The target is a MIP18 family-like domain-containing protein from Lactobacillaceae, or possibly one domain of it. The site is a mostly helical surface with adjoining loops, where small nonpolar side chains sit among polar and charged ones.

Target sequence: MLREAAKLSKTETAVMTALADVIDPELGIDMVNLGLIYNVTVVDGHCDIAMTLTTMGCPLGNMLDDAITEAALSVDGVTECDIHLVWEPAWNMGMMTRYAKVALGIHE

The binder is an antibody Fv, whose VH and VL chains start as: VH: QVQLQQSGDDLVKPGASVKLSCKASGYDFLYSAIDWIKQRPGQGLEWIGRIFPLESFTYYNEIFKGKATLTVDISSSTAYIQLSSLSSEDSAVYFCARFIITKRALLYWGQGTSVTVSS VL: DIQMTQSPASLSASVGETVTITCRTSGDIKNKLAWYQQKQGKSPQLLVYNANTLADGVPSRFSGSGSVTQYTLKISSLQPEDFGNYYCQHLDLDSSTFGGGTKVEIK

Predicted complex (target, then binder):
């Protein structure tokens, strides 16, 4: 059973921590707290990030792609980074952390 | 305004244990890393270890293994260091600091907690 | 396991002078080095990270340089508030080492 298959390795934990430095310039909140990072895996130095955007037509994708890649590559043990944009499950406001909701003035 | 507020100074007896706290505010504690640093009176800085709250992964300086134990309480955004079997060599100021991976640096520091071990 | 040798252990300088502090490492640390200032009784404050990048709010009279195994902090036109202790630090994901420190005193 893979009950904790989503449990992050030490390198994957560091990548998630580094991704918290990547700010969405429109919202002023980082990618992780916005709930935009669906999965991070690191195998033999290759980091695969599955993520989404709040809308499919977001014009900021290229700028965020570079910032996310730079953050992942800053982690010891990461030598390559691929970003996979996914649309399932569709992003919703419930995916944001409490920190992000408070920062954006969203009432629970 | 990132802040790391450390617990008050302690006077303890040899052989006892002490647990120091570092309360974080102004950022997301879960997706962060906290380092602990020792400084004996008139001496330099000595890295104790690092903890990542997300998975509670810890790293220790070899000389502090068995001496220091790093933990977190995510609900209170607080990091802890427990020092065991205290001796005069443990008398020092203990700092917590936020490790910023993308800068490879300790950007935000707590004010320090002085521990005095006396007979 | 990286060993850090910081020199000098102390130096005396007058306001307006330029001083340099050196940190030598036992192996290539690939610019994973930070510099800190600590005044008596206070917490350290970050000056430089990644060997040569100034932290926000740090005066431009501070600069970091070097590579591989030798790194230098330069303080140009020393000011009264610059007297204190300076430390280099190497930081990896799972380990870290501080240099021994340099006390900068008023001449």
């Amino acid at each position: 059973m893979l009950r904790e298959a989503a449990k992050l390795s030490k390198t994957e934990t560091a990548v998630m921590t580094a991704l918290a430095d990547v700010i969405d310039p429109e919202l002023g909140i980082d990618m992780v707290n916005l709930g935009l990072i669906y999965n991070v895996t690191v195998v033999d130095g290759h980091c695969d990030i599955a993520m989404t955007l709040t809308t499919m037509g977001c014009p900021l994708g290229n700028m965020l792609d570079d910032a996310i890649t730079e953050a992942a590559l800053s982690v010891d043990g990461v030598t390559e980074c691929d970003i996979h944009l996914v649309w399932e499950p569709a992003w919703n406001m419930g995916m944001m952390t409490r920190y992000a909701k408070v920062a954006l003035g969203i009432h629970e | 305004q990132v802040q790391l507020q450390q617990s008050g100074d302690d006077l303890v007896k040899p052989g006892a244990s002490v647990k120091l706290s570092c309360k974080a505010s102004g950022y997301d504690f879960l997706y962060s890393a906290i380092d602990w640093i020792k400084q004996r009176p008139g001496q330099g800085l000595e890295w104790i270890g690092r903890i990542f709250p997300l998975e509670s992964f810890t790293y220790y300086n070899e000389i502090f293994k068995g001496k220091a134990t790093l933990t977190v309480d995510i609900s209170s955004s607080t990091a802890y260091i427990q020092l065991s079997s205290l001796s005069s060599e443990d008398s020092a100021v203990y700092f917590c600091a936020r490790f910023i991976i993308t800068k490879r640096a300790l950007l935000y520091w707590g004010q320090g907690t002085s521990v005095t071990v006396s007979s | 396991d990286i060993q850090m040798t910081q020199s000098p252990a102390s130096l005396s300088a007058s306001v307006g002078e330029t001083v340099t502090i050196t940190c030598r490492t036992s192996g290539d640390i690939k610019n994973k080095l930070a510099w800190y200032q600590q005044k008596q009784g206070k917490s350290p404050q970050l000056l430089v990270y990644n060997a040569n990048t100034l932290a926000d709010g740090v005066p431009s009279r501070f600069s970091g340089s070097g590579s591989v195994t030798q790194y230098t902090l330069k303080i140009s036109s020393l000011q009264p508030e610059d007297f204190g202790n300076y430390y280099c630090q190497h930081l990896d994901l799972d380990s870290s080492t501080f240099g021994g420190g340099t006390k900068v005193e008023i001449k």

Numbering runs sequentially along each chain rather than following an antibody scheme. All structures and binding effects here are computed predictions, not laboratory measurements. Each design adds mutations to the incumbent, the best design so far.

## Design 1: VH 57 and 104

With VH Phe57Asp and Arg104Lys, the binder is predicted to grip the target more tightly. In CDR-H2, Phe57 lies against target Ser9, Lys10 and Thr13, whereas aspartate stays against the positive Lys10 and hydrogen-bonds to Thr13. In CDR-H3, Lys104 keeps arginine's hydrogen bond to the target's Ser74 backbone and adds a salt bridge to Asp76. Better polar pairing at either spot could explain the gain, and both mutations carry forward.

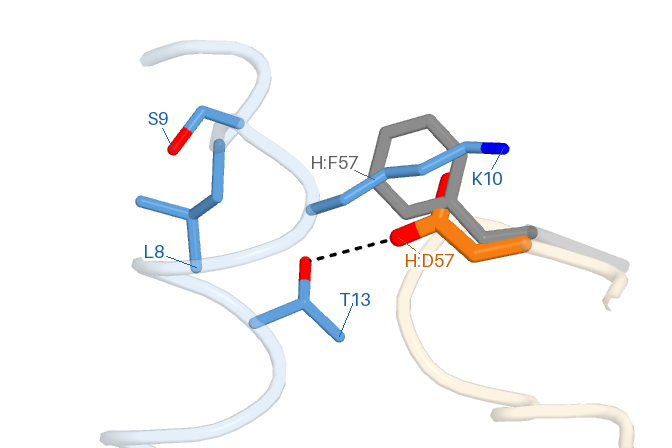
VH Phe57Asp beside target Ser9, Lys10 and Thr13, with the old side chain gray, the new one orange and target residues blue. These views use one predicted model apiece and draw its polar contacts as dashes; the text follows the consensus of the predictions, so the two can differ.

## Design 2: VH 28, 30 and 58

According to the prediction, VH Asp28Tyr, Leu30Tyr and Thr58Ser make the binder much worse at holding the target. Tyr28 in CDR-H1 reaches target Thr97 but gives up aspartate's hydrogen bond to Asn33. Neither Tyr30 nor Ser58 makes lasting contact, and VH Lys104 loses its salt bridge. The missing polar bonds may contribute, and the incumbent stays.

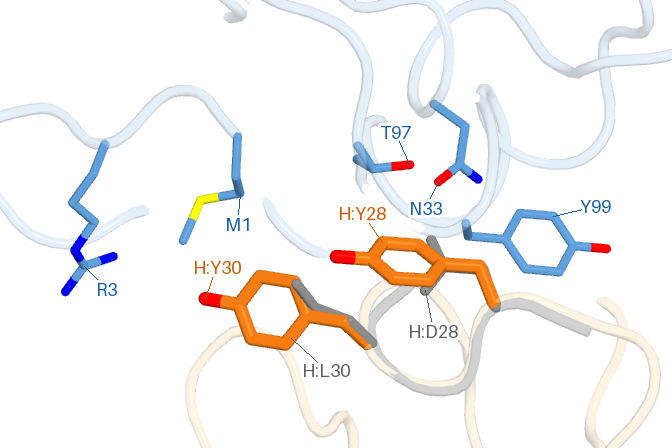
VH Asp28Tyr and Leu30Tyr with target Asn33, Thr97 and Tyr99.

## Design 3: VH 28 and 55

Here's what VH Asp28Gly and Glu55Lys do: they raise predicted affinity. Lys55 in CDR-H2 keeps the hydrogen bond to the target's Leu8 backbone and settles against Ala5 and Ala6, which may suit its long hydrocarbon stem. VH Leu54 also reaches target Ala5.

Gly28 only grazes the target, and both polar bonds gained in Design 1 disappear, so none of these bonds looks essential. Both mutations join the incumbent.

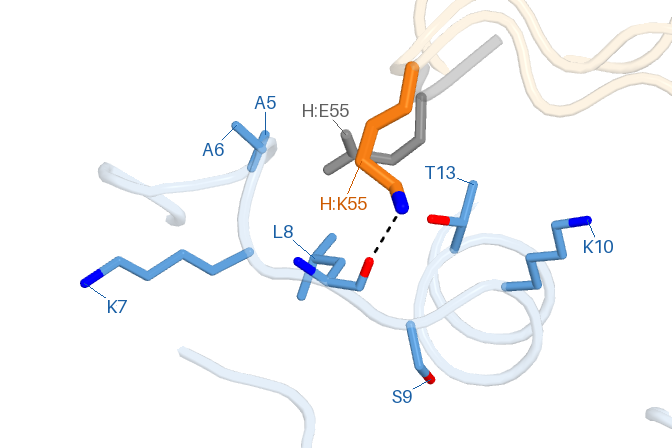
VH Glu55Lys with target Ala5, Ala6 and Leu8.

## Design 4: VH 27 and 31

When VH Tyr27Arg and Tyr31Arg are modeled, the complex is strongly destabilized. In the incumbent, Tyr27 skims target Tyr99, while Tyr31 rests on target Met16 and Val32. That greasy patch plausibly disfavors a charge, but the variant has no reliable pose to confirm it.

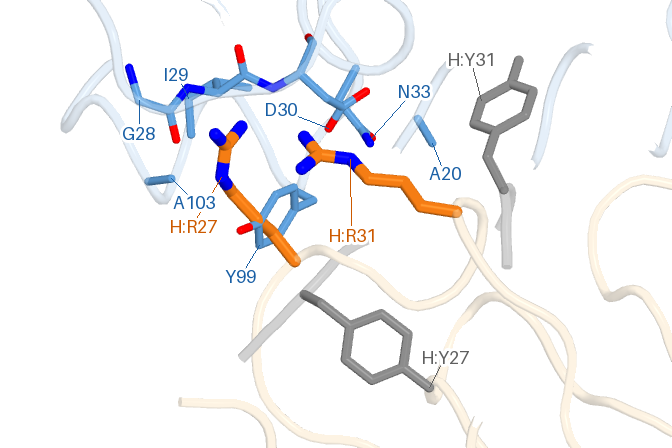
VH Tyr27Arg and Tyr31Arg laid onto the incumbent's pose, with target Ala20, Asn33 and Tyr99.

## Design 5: VH 28 and 98

Relative to the incumbent, VH Gly28Glu and Arg98Glu seem to strongly disfavor complex formation in the model. Gly28 sits by target Asn33 and Tyr99, and Arg98 in CDR-H3 brushes target Asp21. Reversing the charge near that aspartate could cause repulsion, though the new binding geometry is too uncertain to tell.

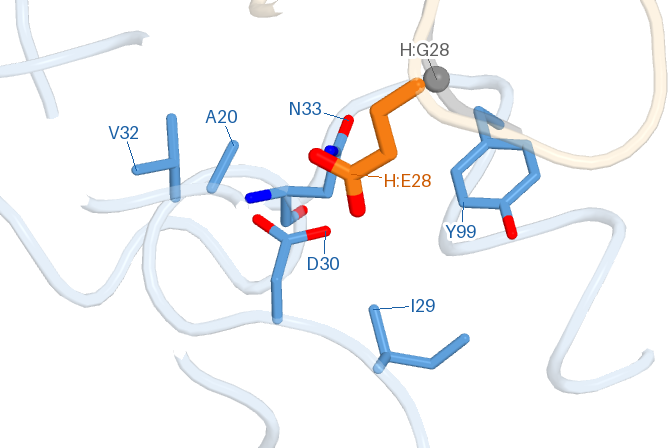
VH Gly28Glu laid onto the incumbent's pose, with target Asp30, Asn33 and Tyr99.

## Design 6: VH 31 and VL 92

With VH Tyr31Leu and VL Asp92Asn, affinity is expected to fall sharply. Leu31 keeps target Val32 but trades Met16 for Ala20. Asn92 in CDR-L3 removes a negative charge near target Asp76, which ought to ease repulsion. Suspicion therefore falls on the lost aromatic ring, although neither mutation is tested alone.

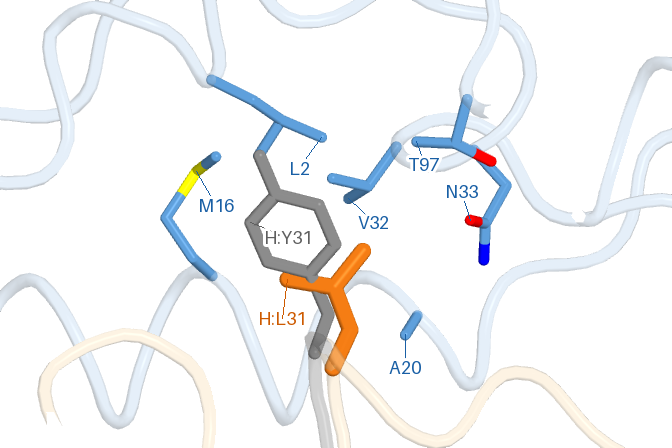
VH Tyr31Leu with target Met16, Ala20 and Val32.

## Design 7: VH 52, 99 and 107

Given VH Phe52Leu, Phe99Tyr and Leu107Val, the binder is predicted to bind more tightly. In CDR-H2, Phe52 leans on target Thr17, while the smaller leucine leans on Thr13 and may fit the helix better. VH positions 99 and 107 make no lasting target contact before or after, so any effect there is presumably indirect. All three mutations carry forward.

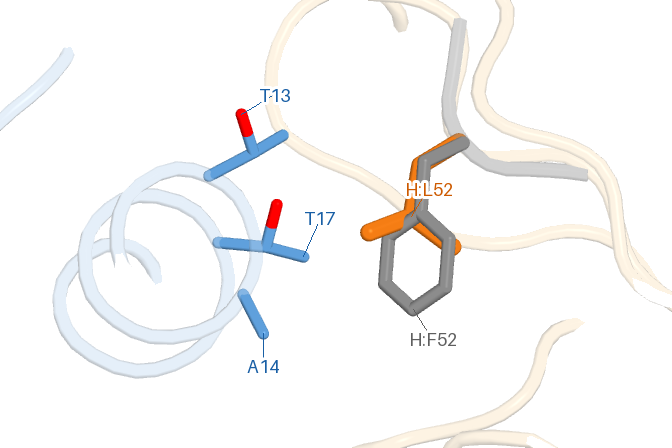
VH Phe52Leu with target Thr13, Ala14 and Thr17.

## Design 8: VH 27 and 32

The prediction has VH Tyr27Leu and Ser32Leu making the binder far worse at holding the target. Before and after, position 27 only grazes target Tyr99, and position 32 target Thr17. The contacts don't explain the drop, which might reflect a change in CDR-H1's shape.

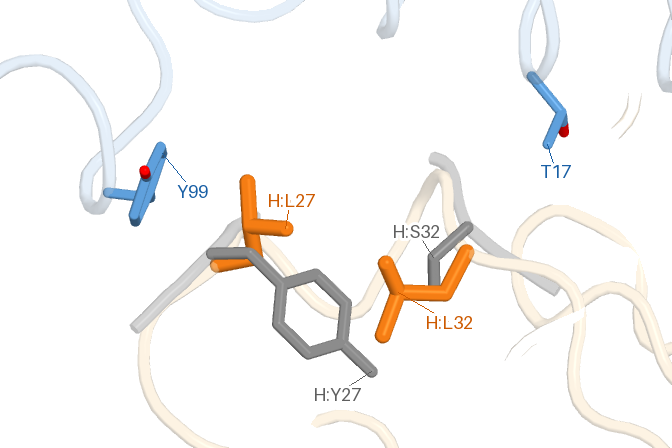
VH Tyr27Leu and Ser32Leu with target Thr17 and Tyr99.

## Design 9: VH 27 and 52

Here's the computed effect of VH Tyr27Pro and Leu52His: much lower affinity. No dependable pose emerges. Proline could distort the CDR-H1 backbone, and histidine puts a polar ring where leucine meets target Thr13, so either could be responsible.

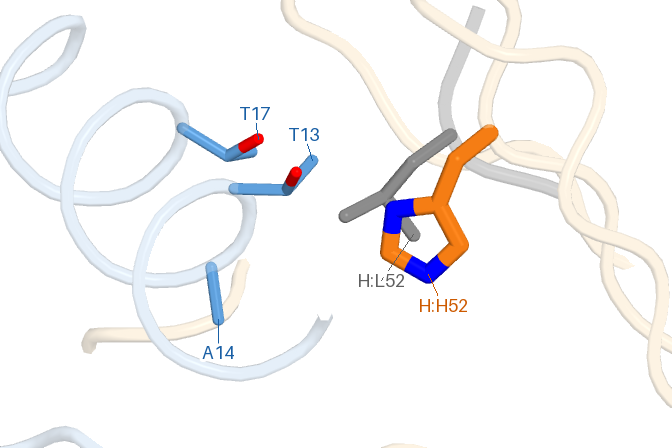
VH Leu52His with target Thr13, Ala14 and Thr17.

## Design 10: VH 27 and 57

Modeling VH Tyr27Arg and Asp57Trp greatly destabilizes the complex. Yet Arg27 gains a salt bridge to target Asp21, and Trp57 covers target Thr13 as well as Lys10. Meanwhile, VL Leu93 loses its backbone hydrogen bond to target Asp76. The new contacts may not repay the loss of that bond, the tyrosine or the negative charge beside Lys10.

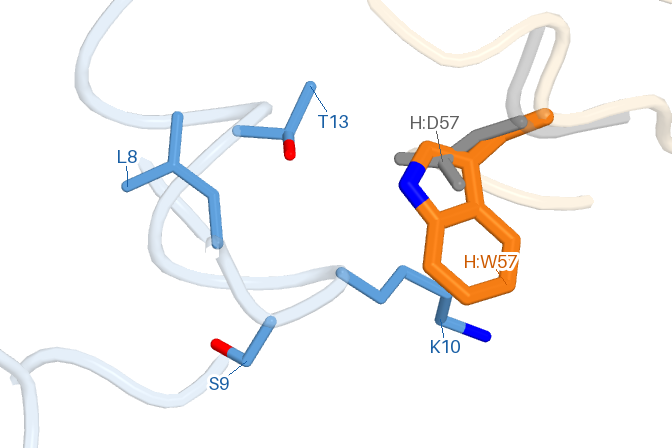
VH Asp57Trp with target Lys10 and Thr13.

## Design 11: VH 26 and 57

Against the incumbent, VH Gly26Tyr and Asp57His are predicted to make complex formation far less favorable. Tyr26 loses glycine's faint contact with target Tyr99, while His57 adds target Ser9 to Lys10. Several contacts appear elsewhere, but VH Leu54 leaves target Ala5. Losing glycine's backbone freedom or aspartate's charge may be the cost.

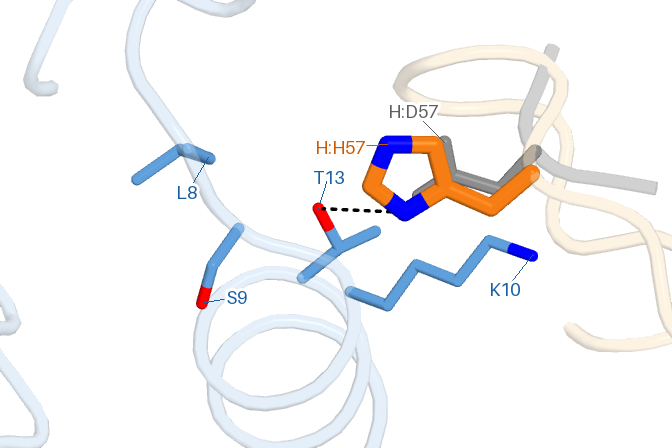
VH Asp57His with target Ser9 and Lys10.

## Design 12: VH 28, 55 and 57

After VH Gly28Ser, Lys55Glu and Asp57Phe, expected affinity drops steeply. Ser28 hydrogen-bonds to target Asn33, and Phe57 regains its broad footprint. Glu55 still bonds to the target's Leu8 backbone but leaves Ala5 and Ala6, and VH Tyr31 loses target Met16. Since two mutations restore starting residues, the result supports Lys55 and Asp57 without separating them.

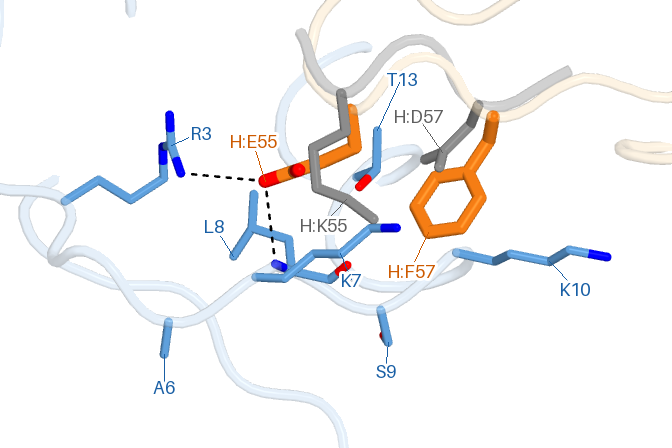
VH Lys55Glu and Asp57Phe with target Ala6, Leu8, Lys10 and Thr13.

## Design 13: VH 52, 55 and 100

With VH Leu52Tyr, Lys55Ile and Ile100Asn, predicted binding is far looser. The variant cannot be placed with confidence, so its contacts are unknown. Tyrosine may crowd target Thr13, branched isoleucine lacks lysine's reach and hydrogen-bonding tip near target Leu8, and asparagine removes a nonpolar side chain from CDR-H3.

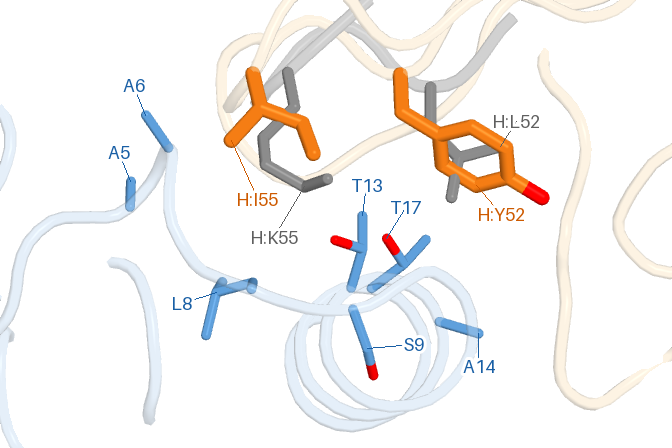
VH Leu52Tyr and Lys55Ile with target Ala5, Leu8, Thr13 and Thr17.

## Design 14: VH 32 and 102

According to the model, VH Ser32Gly and Thr102Ser leave the binder much less able to hold the target. Position 32 still just brushes target Thr17. Ser102 in CDR-H3 keeps hydrogen bonding to target Asp21 but loses Ala18 and Ala71. Threonine's methyl group may matter for that packing, though glycine could also loosen CDR-H1.

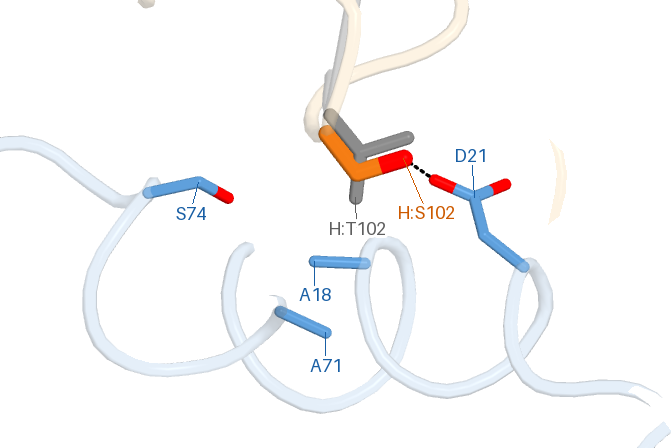
VH Thr102Ser with target Ala18, Asp21 and Ala71.

## Design 15: VH 27, 54 and 59

Here's what VH Tyr27Ser, Leu54Val and Tyr59Gly do: they sharply lower predicted affinity. Position 27 remains peripheral, the shorter Val54 scarcely reaches target Ala5 and Thr13, and Gly59 loses target Lys10. VL Asp94 gains a salt bridge to that lysine, but VH Asp57 leaves it, and VL Leu93 loses its hydrogen bond. Thinner CDR-H2 packing is a plausible cause.

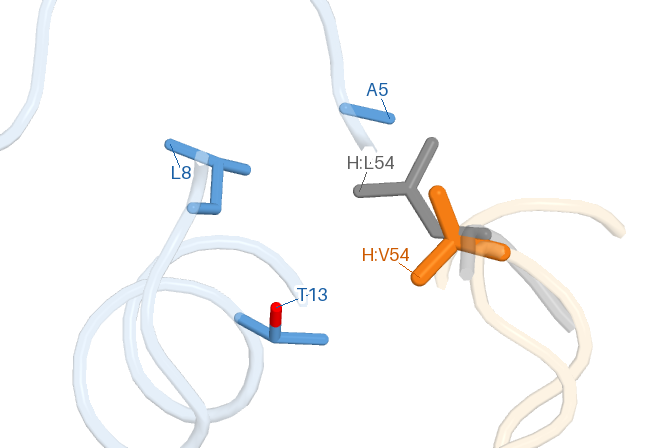
VH Leu54Val with target Ala5, Leu8 and Thr13.

## What this target wants

Design 7 is the overall best, with a confidently modeled interface and far better predicted binding than the start. It carries VH Asp28Gly, Phe52Leu, Glu55Lys, Phe57Asp, Phe99Tyr, Arg104Lys and Leu107Val, with VL unchanged.

Final sequences: VH: QVQLQQSGDDLVKPGASVKLSCKASGYGFLYSAIDWIKQRPGQGLEWIGRILPLKSDTYYNEIFKGKATLTVDISSSTAYIQLSSLSSEDSAVYFCARYIITKKALVYWGQGTSVTVSS VL: DIQMTQSPASLSASVGETVTITCRTSGDIKNKLAWYQQKQGKSPQLLVYNANTLADGVPSRFSGSGSVTQYTLKISSLQPEDFGNYYCQHLDLDSSTFGGGTKVEIK

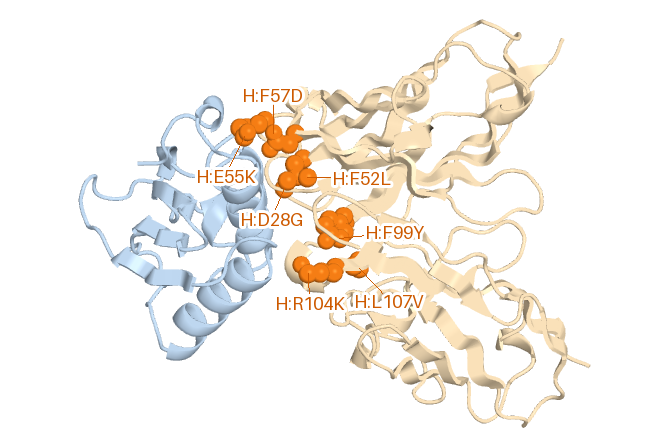
The final complex, with the target pale blue, the binder pale orange and side chains that differ from the start as orange spheres.

Because mutations always come in groups, preferences at single positions are inferences. In CDR-H2, the predictions favor leucines at VH 52 and 54 against target Thr13, and a long Lys55 that lies along target Ala5 and Ala6 while bonding to the Leu8 backbone. VH Asp57 and Tyr59 offer target Lys10 an acid and an aromatic ring.

Elsewhere in VH, they favor aromatic Tyr31 on target Met16 and Val32, and Thr102 for both packing and a hydrogen bond to target Asp21. VH Ile101, never varied, covers target Ala14, Thr17 and Ala18, while VH Lys104 bonds to the target's Ser74 backbone. VL holds target Asp76 through positive Lys32 and the Leu93 backbone.

The predictions argue against rings at VH 52 and 57, trimming VH 31, 54, 59 or 102, and replacing VH Tyr27 or Ser32, however marginal those two look. An extra salt bridge or hydrogen bond does not by itself bring better predicted binding.